The target is an S-protein homolog from Crotonoideae.

Target sequence: MSRPFLDDIFHGLAILTILLAAATKAHGDTIVHVLNGLPKGSQALQNDFKSNDTSIPIIRKIMGAGEEYHWKVEGGVEYTCFSVWTSNFQKWTVFEPRRDQNHADVFWVVKEDGFYRSWDNKTWVKKAEWESE

Starting nanobody, numbered sequentially along the chain: QVQLVESGGGLVQPGRSLRLSCAASGYTVSKRINAWYRQAPGKQRELVASISPFDLTDYADSVKGRFTISRDNGKNTVYLQMNSLKPEDTAVYYCNVYLTNYWGQGTQVTVSS

A model of the two together, with the target as the first chain:
């Protein structure tokens, strides 16, 4: 008697816990990761990160090949990056709430042919290419 | 063709101010990192100031608080406001598109009694 009842209660608590964790994640607790995936020995990649919240300062990162920068993005805040590598440049959207906030992570890799995004560090999509003169 | 033309240099006394201009053509100054370099006689060319499309600025330690880089997007022009000039600021000043081979011809700044 009671063991199936207790199992039902535990299953309900487990489901509620999972739903609460999912809801908490959807509140924009996303970690953005930017990796310099340029070839070893490449000139440094310079990234300026700007949010649409003017109270958040612009951050410059000068990144050698293989270096990674990450930060936590609060919900509702958009981030744009301006990237420079040799004579190549691009302005691209690093984090967009409607696109990204339902994911725990947004991964970016900067490569010679462009900018790749993944939400799981496994499936990659090219989202932008370099501009040059 | 990218062209950068500096102006505004001259001979001034210590403590005075100058404003350098870099008129740019062949690219849009608001889309690149623009920089001022300087080269004193017998020395290597050094970065003085830079400004990014997001208006993030960076300065050499020796000029912080005295020099200000800015741009006017409507005139496609980059500026260097140089206040409290010192004899050590004497150099040829060059406008540059950061990390490229696009340079102006330079403008001389001489700070002397």
């Amino acid at each position: 008697m009671s063991r199936p009842f207790l199992d039902d209660i535990f299953h309900g608590l487990a489901i509620l816990t999972i739903l609460l964790a999912a809801a908490t994640k959807a509140h924009g607790d996303t970690i953005v990761h930017v990796l310099n995936g340029l070839p070893k020995g490449s000139q440094a990649l310079q990234n300026d990160f700007k949010s649409n919240d003017t109270s958040i300062p612009i951050i410059r990162k000068i990144m050698g090949a293989g270096e990674e920068y990450h930060w936590k993005v609060e919900g509702g805040v958009e981030y744009t990056c301006f990237s420079v590598w040799t004579s190549n440049f691009q302005k691209w959207t690093v984090f967009e709430p409607r696109r990204d906030q339902n994911h725990a992570d947004v991964f970016w890799v900067v490569k010679e042919d462009g900018f790749y995004r993944s939400w799981d560090n496994k499936t990659w999509v090219k989202k932008a290419e370099w501009e040059s003169e | 063709q990218v062209q950068l033309v500096e102006s505004g240099g001259g001979l001034v006394q210590p403590g005075r101010s100058l404003r350098l201009s870099c008129a740019a053509s062949g690219y849009t100054v608001s889309k690149r990192i623009n920089a001022w370099y300087r080269q004193a006689p017998g020395k290597q060319r050094e970065l003085v100031a830079s400004i990014s499309p997001f208006d993030l600025t960076d300065y050499a330690d020796s000029v912080k608080g005295r020099f200000t880089i800015s741009r006017d997007n409507g005139k496609n022009t980059v500026y260097l406001q140089m206040n409290s000039l010192k004899p050590e600021d004497t150099a040829v000043y060059y406008c540059n598109v950061y990390l490229t081979n696009y340079w102006g011809q330079g403008t001389q700044v001489t700070v002397s009694s």

All structures and binding effects here are computed predictions, and none is an experimental finding.

Q: How does a design with F54→Y, in the binder's CDR2, compare with the starting nanobody in affinity?

A: It is predicted to fall far short. F54 lies against the target's D48, K50, I58, T80, C81, F82 and K91, mostly strand residues. Tyrosine adds only a hydroxyl, which may be costly in such close surroundings, but no reliable pose emerges to show why. The starting nanobody remains the incumbent.

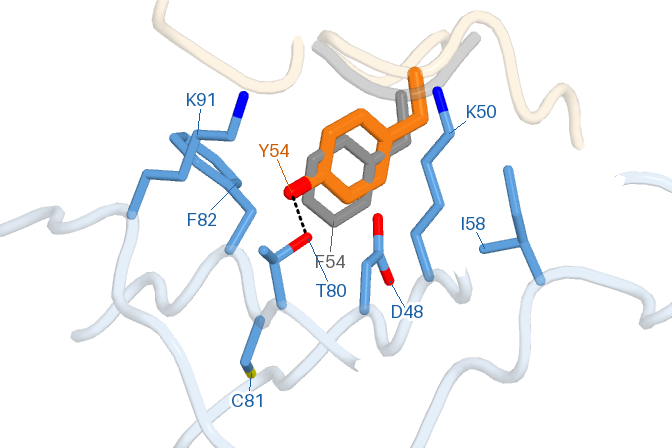
F54→Y near target D48, F82 and K91, with the old side chain gray, the new one orange and target residues blue. These views use one predicted model apiece and draw its polar contacts as dashes; the text counts only contacts that most of the models share.

Q: What is the expected outcome of L99→F, in CDR3?

A: Binding is likely comparable to the incumbent's. Leucine only grazes the target's V84, T86 and S87, while phenylalanine rests against Q46, V84 and T86. Extra nonpolar contact seems to earn little on this partly polar patch, and leucine stays.

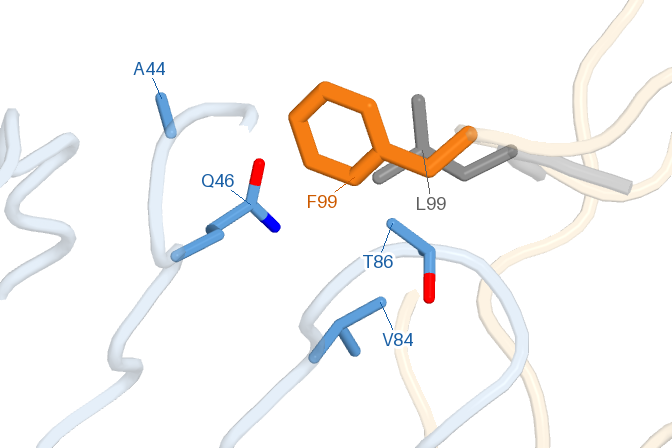
L99→F beside target Q46, V84 and T86.

Q: What would L99→R do to the strength of binding, if anything?

A: Probably strengthen it greatly. Where leucine made glancing contact, arginine packs against the target's Q43 and V84 and hydrogen-bonds to Q43 and the backbones of A44 and V84. A long side chain tipped with hydrogen-bond donors appears to suit these polar groups. This design becomes the incumbent.

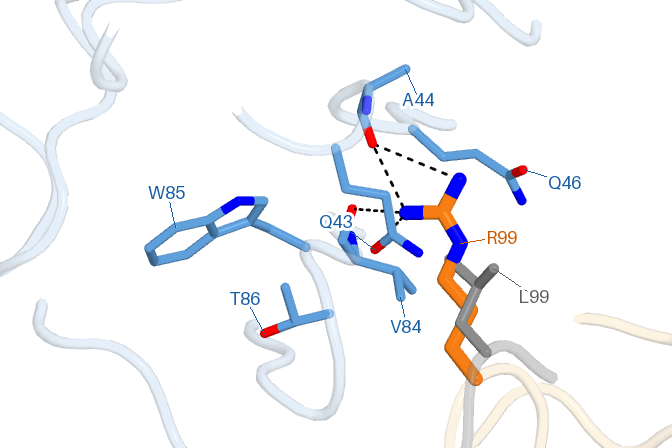
L99→R beside target Q43, A44 and V84.

Q: Is the design with S50→Q, in CDR2, a stronger binder?

A: No, it is predicted to be weaker. Serine and glutamine alike merely brush the target's R60, and the binder's S52 loses its hydrogen bond to target D48. The longer side chain may disturb its neighbours without finding a partner, so serine stays.

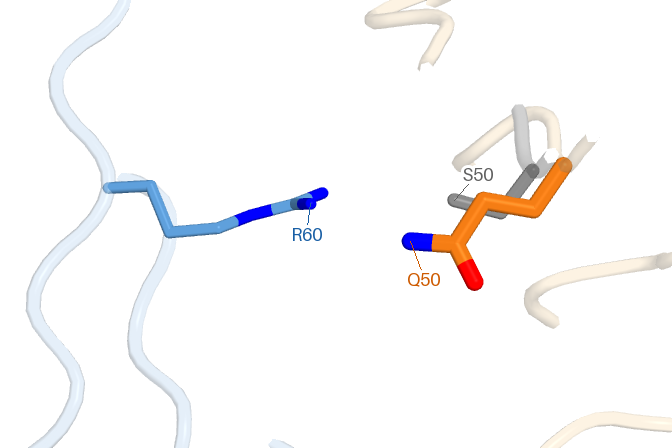
S50→Q beside target R60.

Q: Would the nanobody bind better or worse after L56→I, in CDR2?

A: Much worse, by prediction. Isoleucine keeps leucine's contacts with the target's I58 and R60 and adds D48, while binder D58 gains a salt bridge to R60. However, binder R99 loses both its packing and its backbone hydrogen bond at target V84. Branching nearer the backbone may shift how the nanobody sits, and the change is dropped.

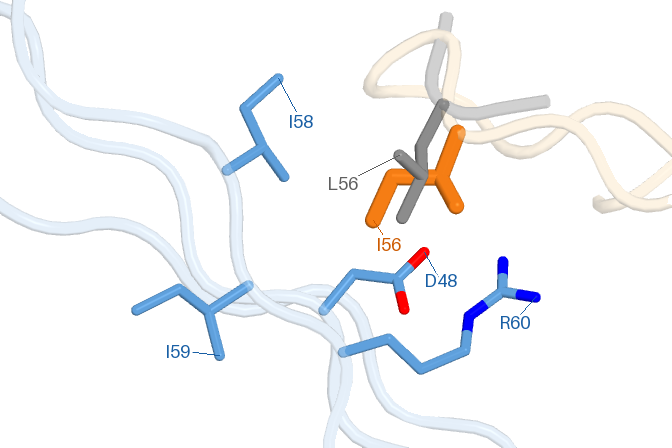
L56→I beside target D48, I58 and R60.

Q: How does S52→A, in CDR2, compare with the incumbent in affinity?

A: Its computed affinity is far lower. Serine hydrogen-bonds to the target's D48, whereas alanine has no hydroxyl and only skims D48 and R60. Binder L56 picks up contact with D48, but R99 loses its bond to the target's V84 backbone. A small polar group seems preferable beside this aspartate, and serine is kept.

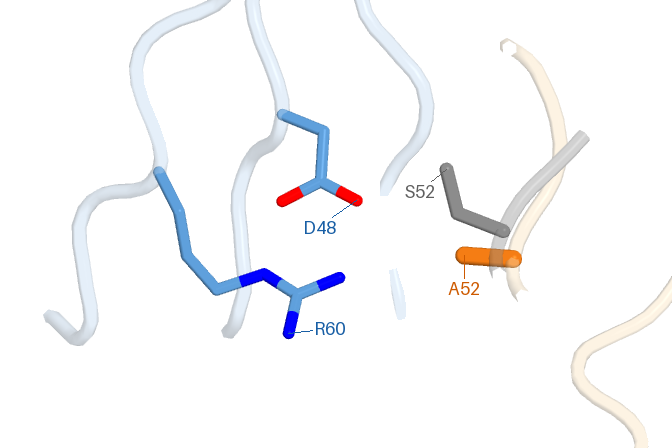
S52→A beside target D48 and R60.

Q: What should we expect from S52→Y?

A: Binding is likely to be severely impaired. Tyrosine also has a hydroxyl, but carries it on a large ring, far from where serine's meets target D48. Crowding is plausible, though there is no dependable pose to confirm it. The incumbent stands.

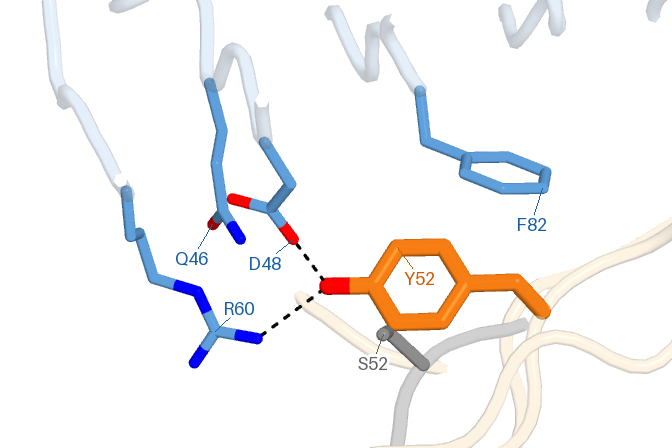
S52→Y among target Q46, D48, R60 and F82.

Q: What effect, if any, would F54→M have on binding?

A: It would probably weaken it. Methionine touches all of phenylalanine's target partners in the incumbent, D48, K50, T80, C81, F82 and K91, and reaches I58 too. Those contacts do not explain the decline, but a rigid, flat ring may fill the site better than a flexible chain. F54 stays.

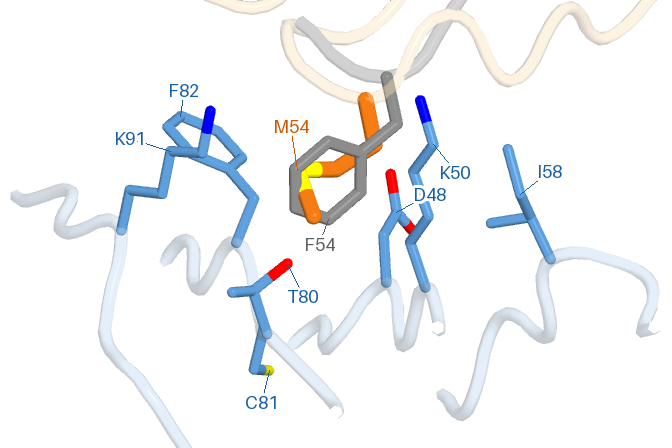
F54→M among target D48, K50, I58, F82 and K91.

Q: Does Y27→V, in CDR1, make a stronger binder?

A: Yes, stronger in the prediction. Tyrosine has no lasting contact with the target, and valine only just reaches its last residue, E133. The gains are nearby: binder T28 makes two hydrogen bonds to E133, one through backbone, and binder K31 packs against target F89. The smaller residue may let CDR1 settle closer, outweighing the loss of binder S52's bond to D48. This design, with V27 and R99, is the new incumbent.

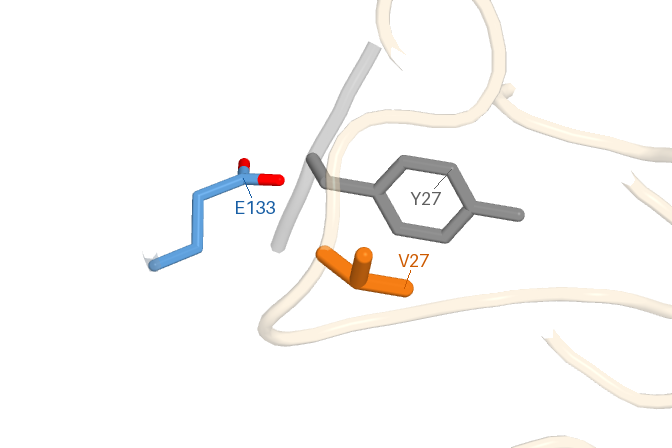
Y27→V near target E133.

Q: Is binding better or worse after S52→N?

A: Worse, apparently, as modelled. The incumbent's serine now only grazes the target's D48 and R60. Asparagine restores a hydrogen bond to D48, but binder Y98 loses one to target Q46. Size may matter here as well as polarity, and serine remains.

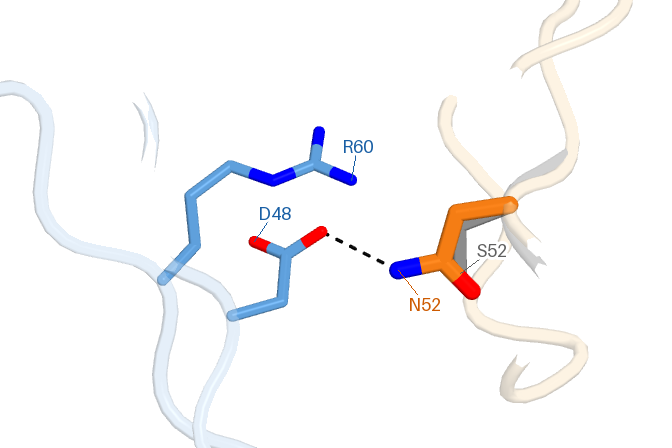
S52→N beside target D48 and R60.

Q: With V27 and R99 in place, how does F54→Y compare with the incumbent?

A: It falls short in predicted affinity. This time there is a pose: tyrosine retains the packing on target D48, K50, C81, F82 and K91, and hydrogen-bonds to T80, which phenylalanine simply leans on. That bond may not repay the cost of taking a hydroxyl out of water. Phenylalanine is retained.

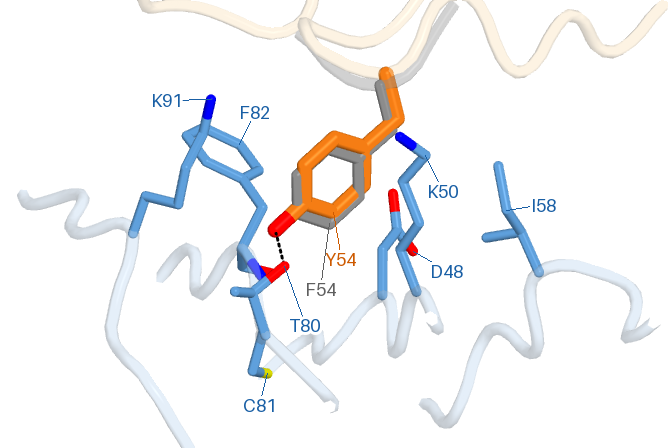
F54→Y among target D48, T80, F82 and K91.

Q: What is the expected outcome of L56→W?

A: Likely a large loss of binding. Leucine fits against the target's I58 and R60, and the tryptophan design yields no trustworthy pose. Taken with the isoleucine result, this suggests that the site needs a particular shape as well as hydrophobicity. Leucine stays.

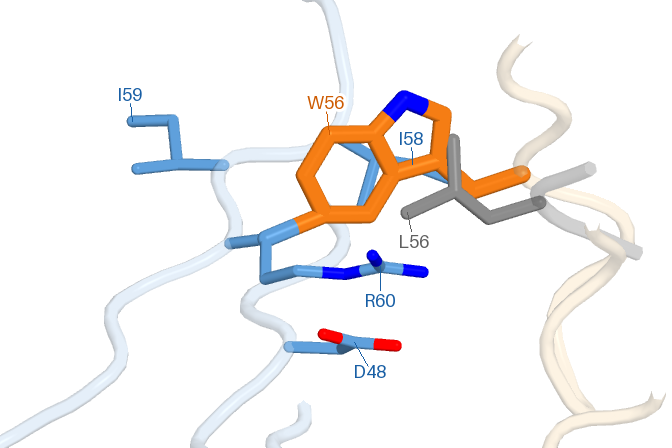
L56→W near target D48, I58 and R60.

Q: What would R99→L, restoring the original residue, do to binding?

A: Probably weaken it. Leucine contacts only the target's T86, giving up arginine's hydrogen bonds to Q43 and the A44 backbone and its packing on Q43 and V84. Binder Y98 also lets go of target Q46. Arginine's polar reach appears to matter with V27 present too, so it is kept.

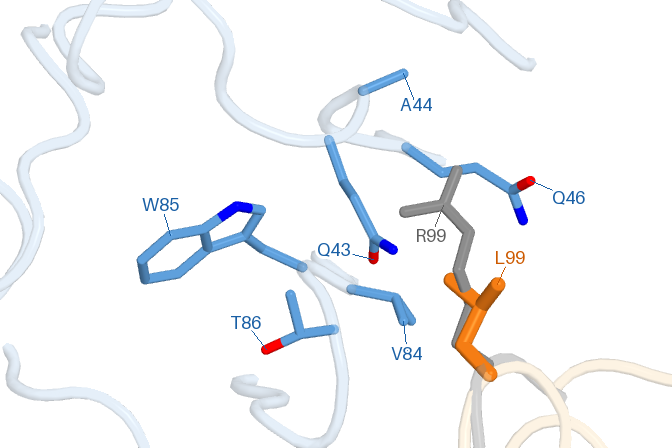
R99→L beside target Q43, A44, V84 and T86.

Q: Is the design with Y98→N, in CDR3, a stronger binder?

A: No, it is expected to be weaker. Tyrosine both packs against and hydrogen-bonds to the target's Q46, while the shorter asparagine turns to V84 and the T86 backbone. Contacts reshuffle widely: binder K31 trades its salt bridge to target E131 for contact with F82, I33 moves from F82 to Q46, F54 leaves K91, and S52 regains D48. Y98 may help hold the overall pose, and it stays.

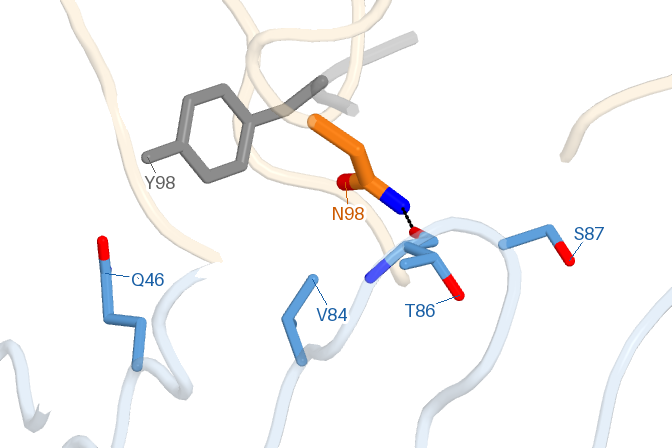
Y98→N among target Q46, V84, T86 and S87.

Q: Would the nanobody bind better or worse after Y98→M?

A: Worse, the prediction says. Methionine makes no persistent target contact. Binder R99 takes over the hydrogen bond to target Q46, but abandons Q43 and the A44 backbone. By occupying Q46, tyrosine may leave the arginine free to reach that loop. The incumbent is unchanged.

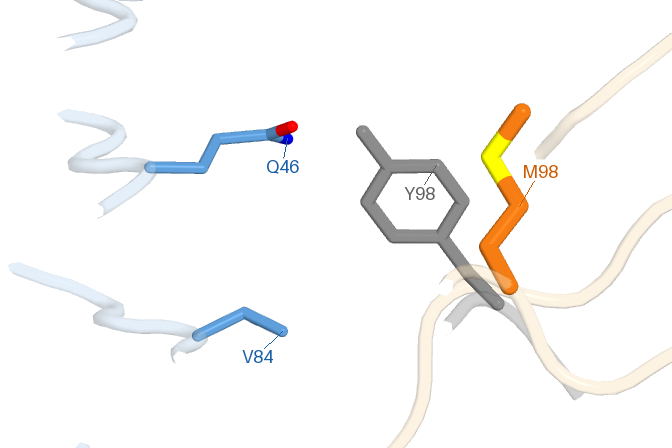
Y98→M near target Q46 and V84.

Q: How does K31→I, in CDR1, compare with the incumbent in affinity?

A: It is predicted to trail by a wide margin. Lysine lies along the target's F89 and forms a salt bridge with E131. Isoleucine touches F82, F89 and E133 but has no charge to offer. Binder S52 regains D48, while Y98 loses its bond to target Q46 and R99 leaves Q43. A positive charge seems valuable beside this acidic tail, so lysine remains.

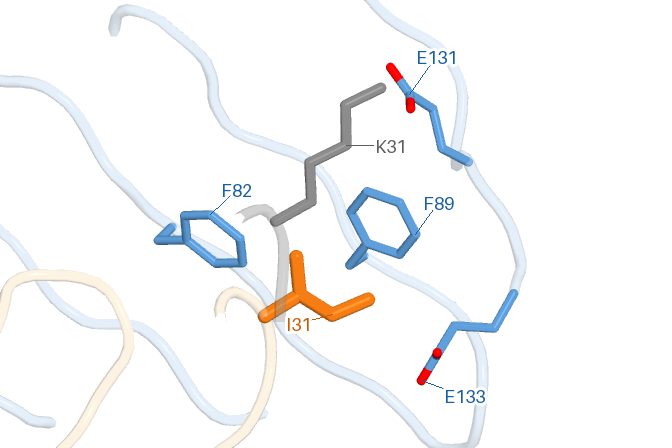
K31→I among target F82, F89, E131 and E133.

Q: What should we expect from I33→V, in CDR1?

A: Binding is likely to be heavily impaired. Isoleucine packs against the target's F82 and V84, whereas valine, one carbon shorter, scarcely reaches them or Q46. Binder Y98 loses its bond to Q46, although S52 recovers its bond to D48. This hydrophobic patch appears to need the full length of isoleucine, which is kept.

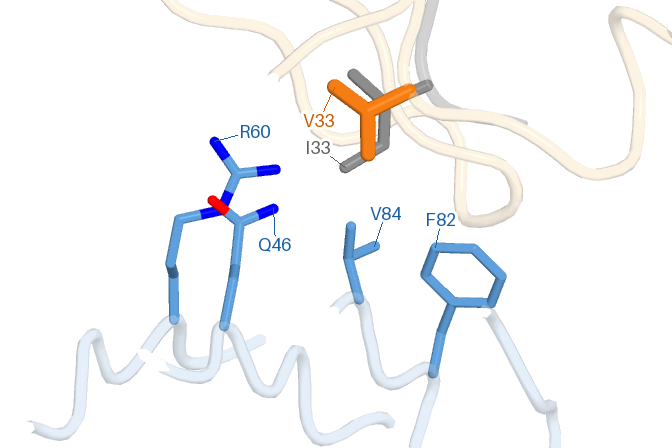
I33→V beside target Q46, F82 and V84.

Q: What, if anything, would S50→Y do to binding?

A: Probably weaken it sharply. Tyrosine packs against and hydrogen-bonds to the target's R60, which serine hardly touches. Binder D58 gains a salt bridge to R60, S52 bonds to D48, and I33 meets Q46. Yet binder K31 loses target E131, I33 loses F82, and L56 loses I58. As with glutamine, extra bulk seems to unsettle contacts elsewhere, and serine stays.

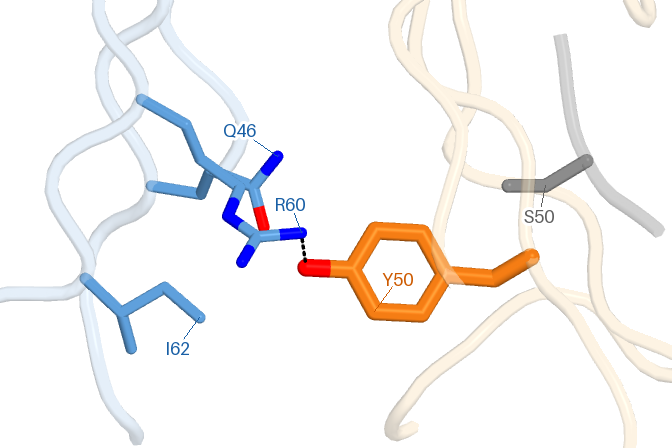
S50→Y near target Q46, R60 and I62.

The best design overall carries Y27→V and L99→R. It has a confidently modelled interface and is predicted to bind far better than the starting nanobody.

Final sequence: QVQLVESGGGLVQPGRSLRLSCAASGVTVSKRINAWYRQAPGKQRELVASISPFDLTDYADSVKGRFTISRDNGKNTVYLQMNSLKPEDTAVYYCNVYRTNYWGQGTQVTVSS

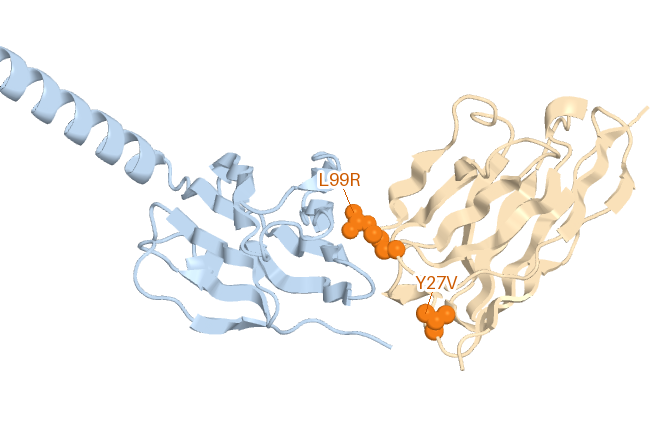
The final complex, with the target pale blue, the binder pale orange and the side chains that differ from the start as orange spheres.

For this target, the predictions favor closely fitted hydrophobic side chains on its strands. Binder I33 covers target F82 and V84, P53 adjoins F82, F54 fills the site between D48, K50, T80, C81, F82 and K91, and L56 meets I58 and R60. Around that core they favor polar reach. In CDR3, Y98 holds target Q46, R99 bonds to Q43 and the A44 backbone, and T100 rests on S87. In CDR1, K31 and R32 lie on target F89 and pair their positive charges with E131 and E133, respectively, while valine at binder position 27 seems to help T28 bond to E133.

The predictions argue against enlarging binder S50 or S52, removing the hydroxyl of S52, shortening I33, reshaping F54 or L56, replacing Y98, and giving up the charge of K31 or R99. An added contact is no guarantee of better predicted binding, especially when established contacts are lost elsewhere.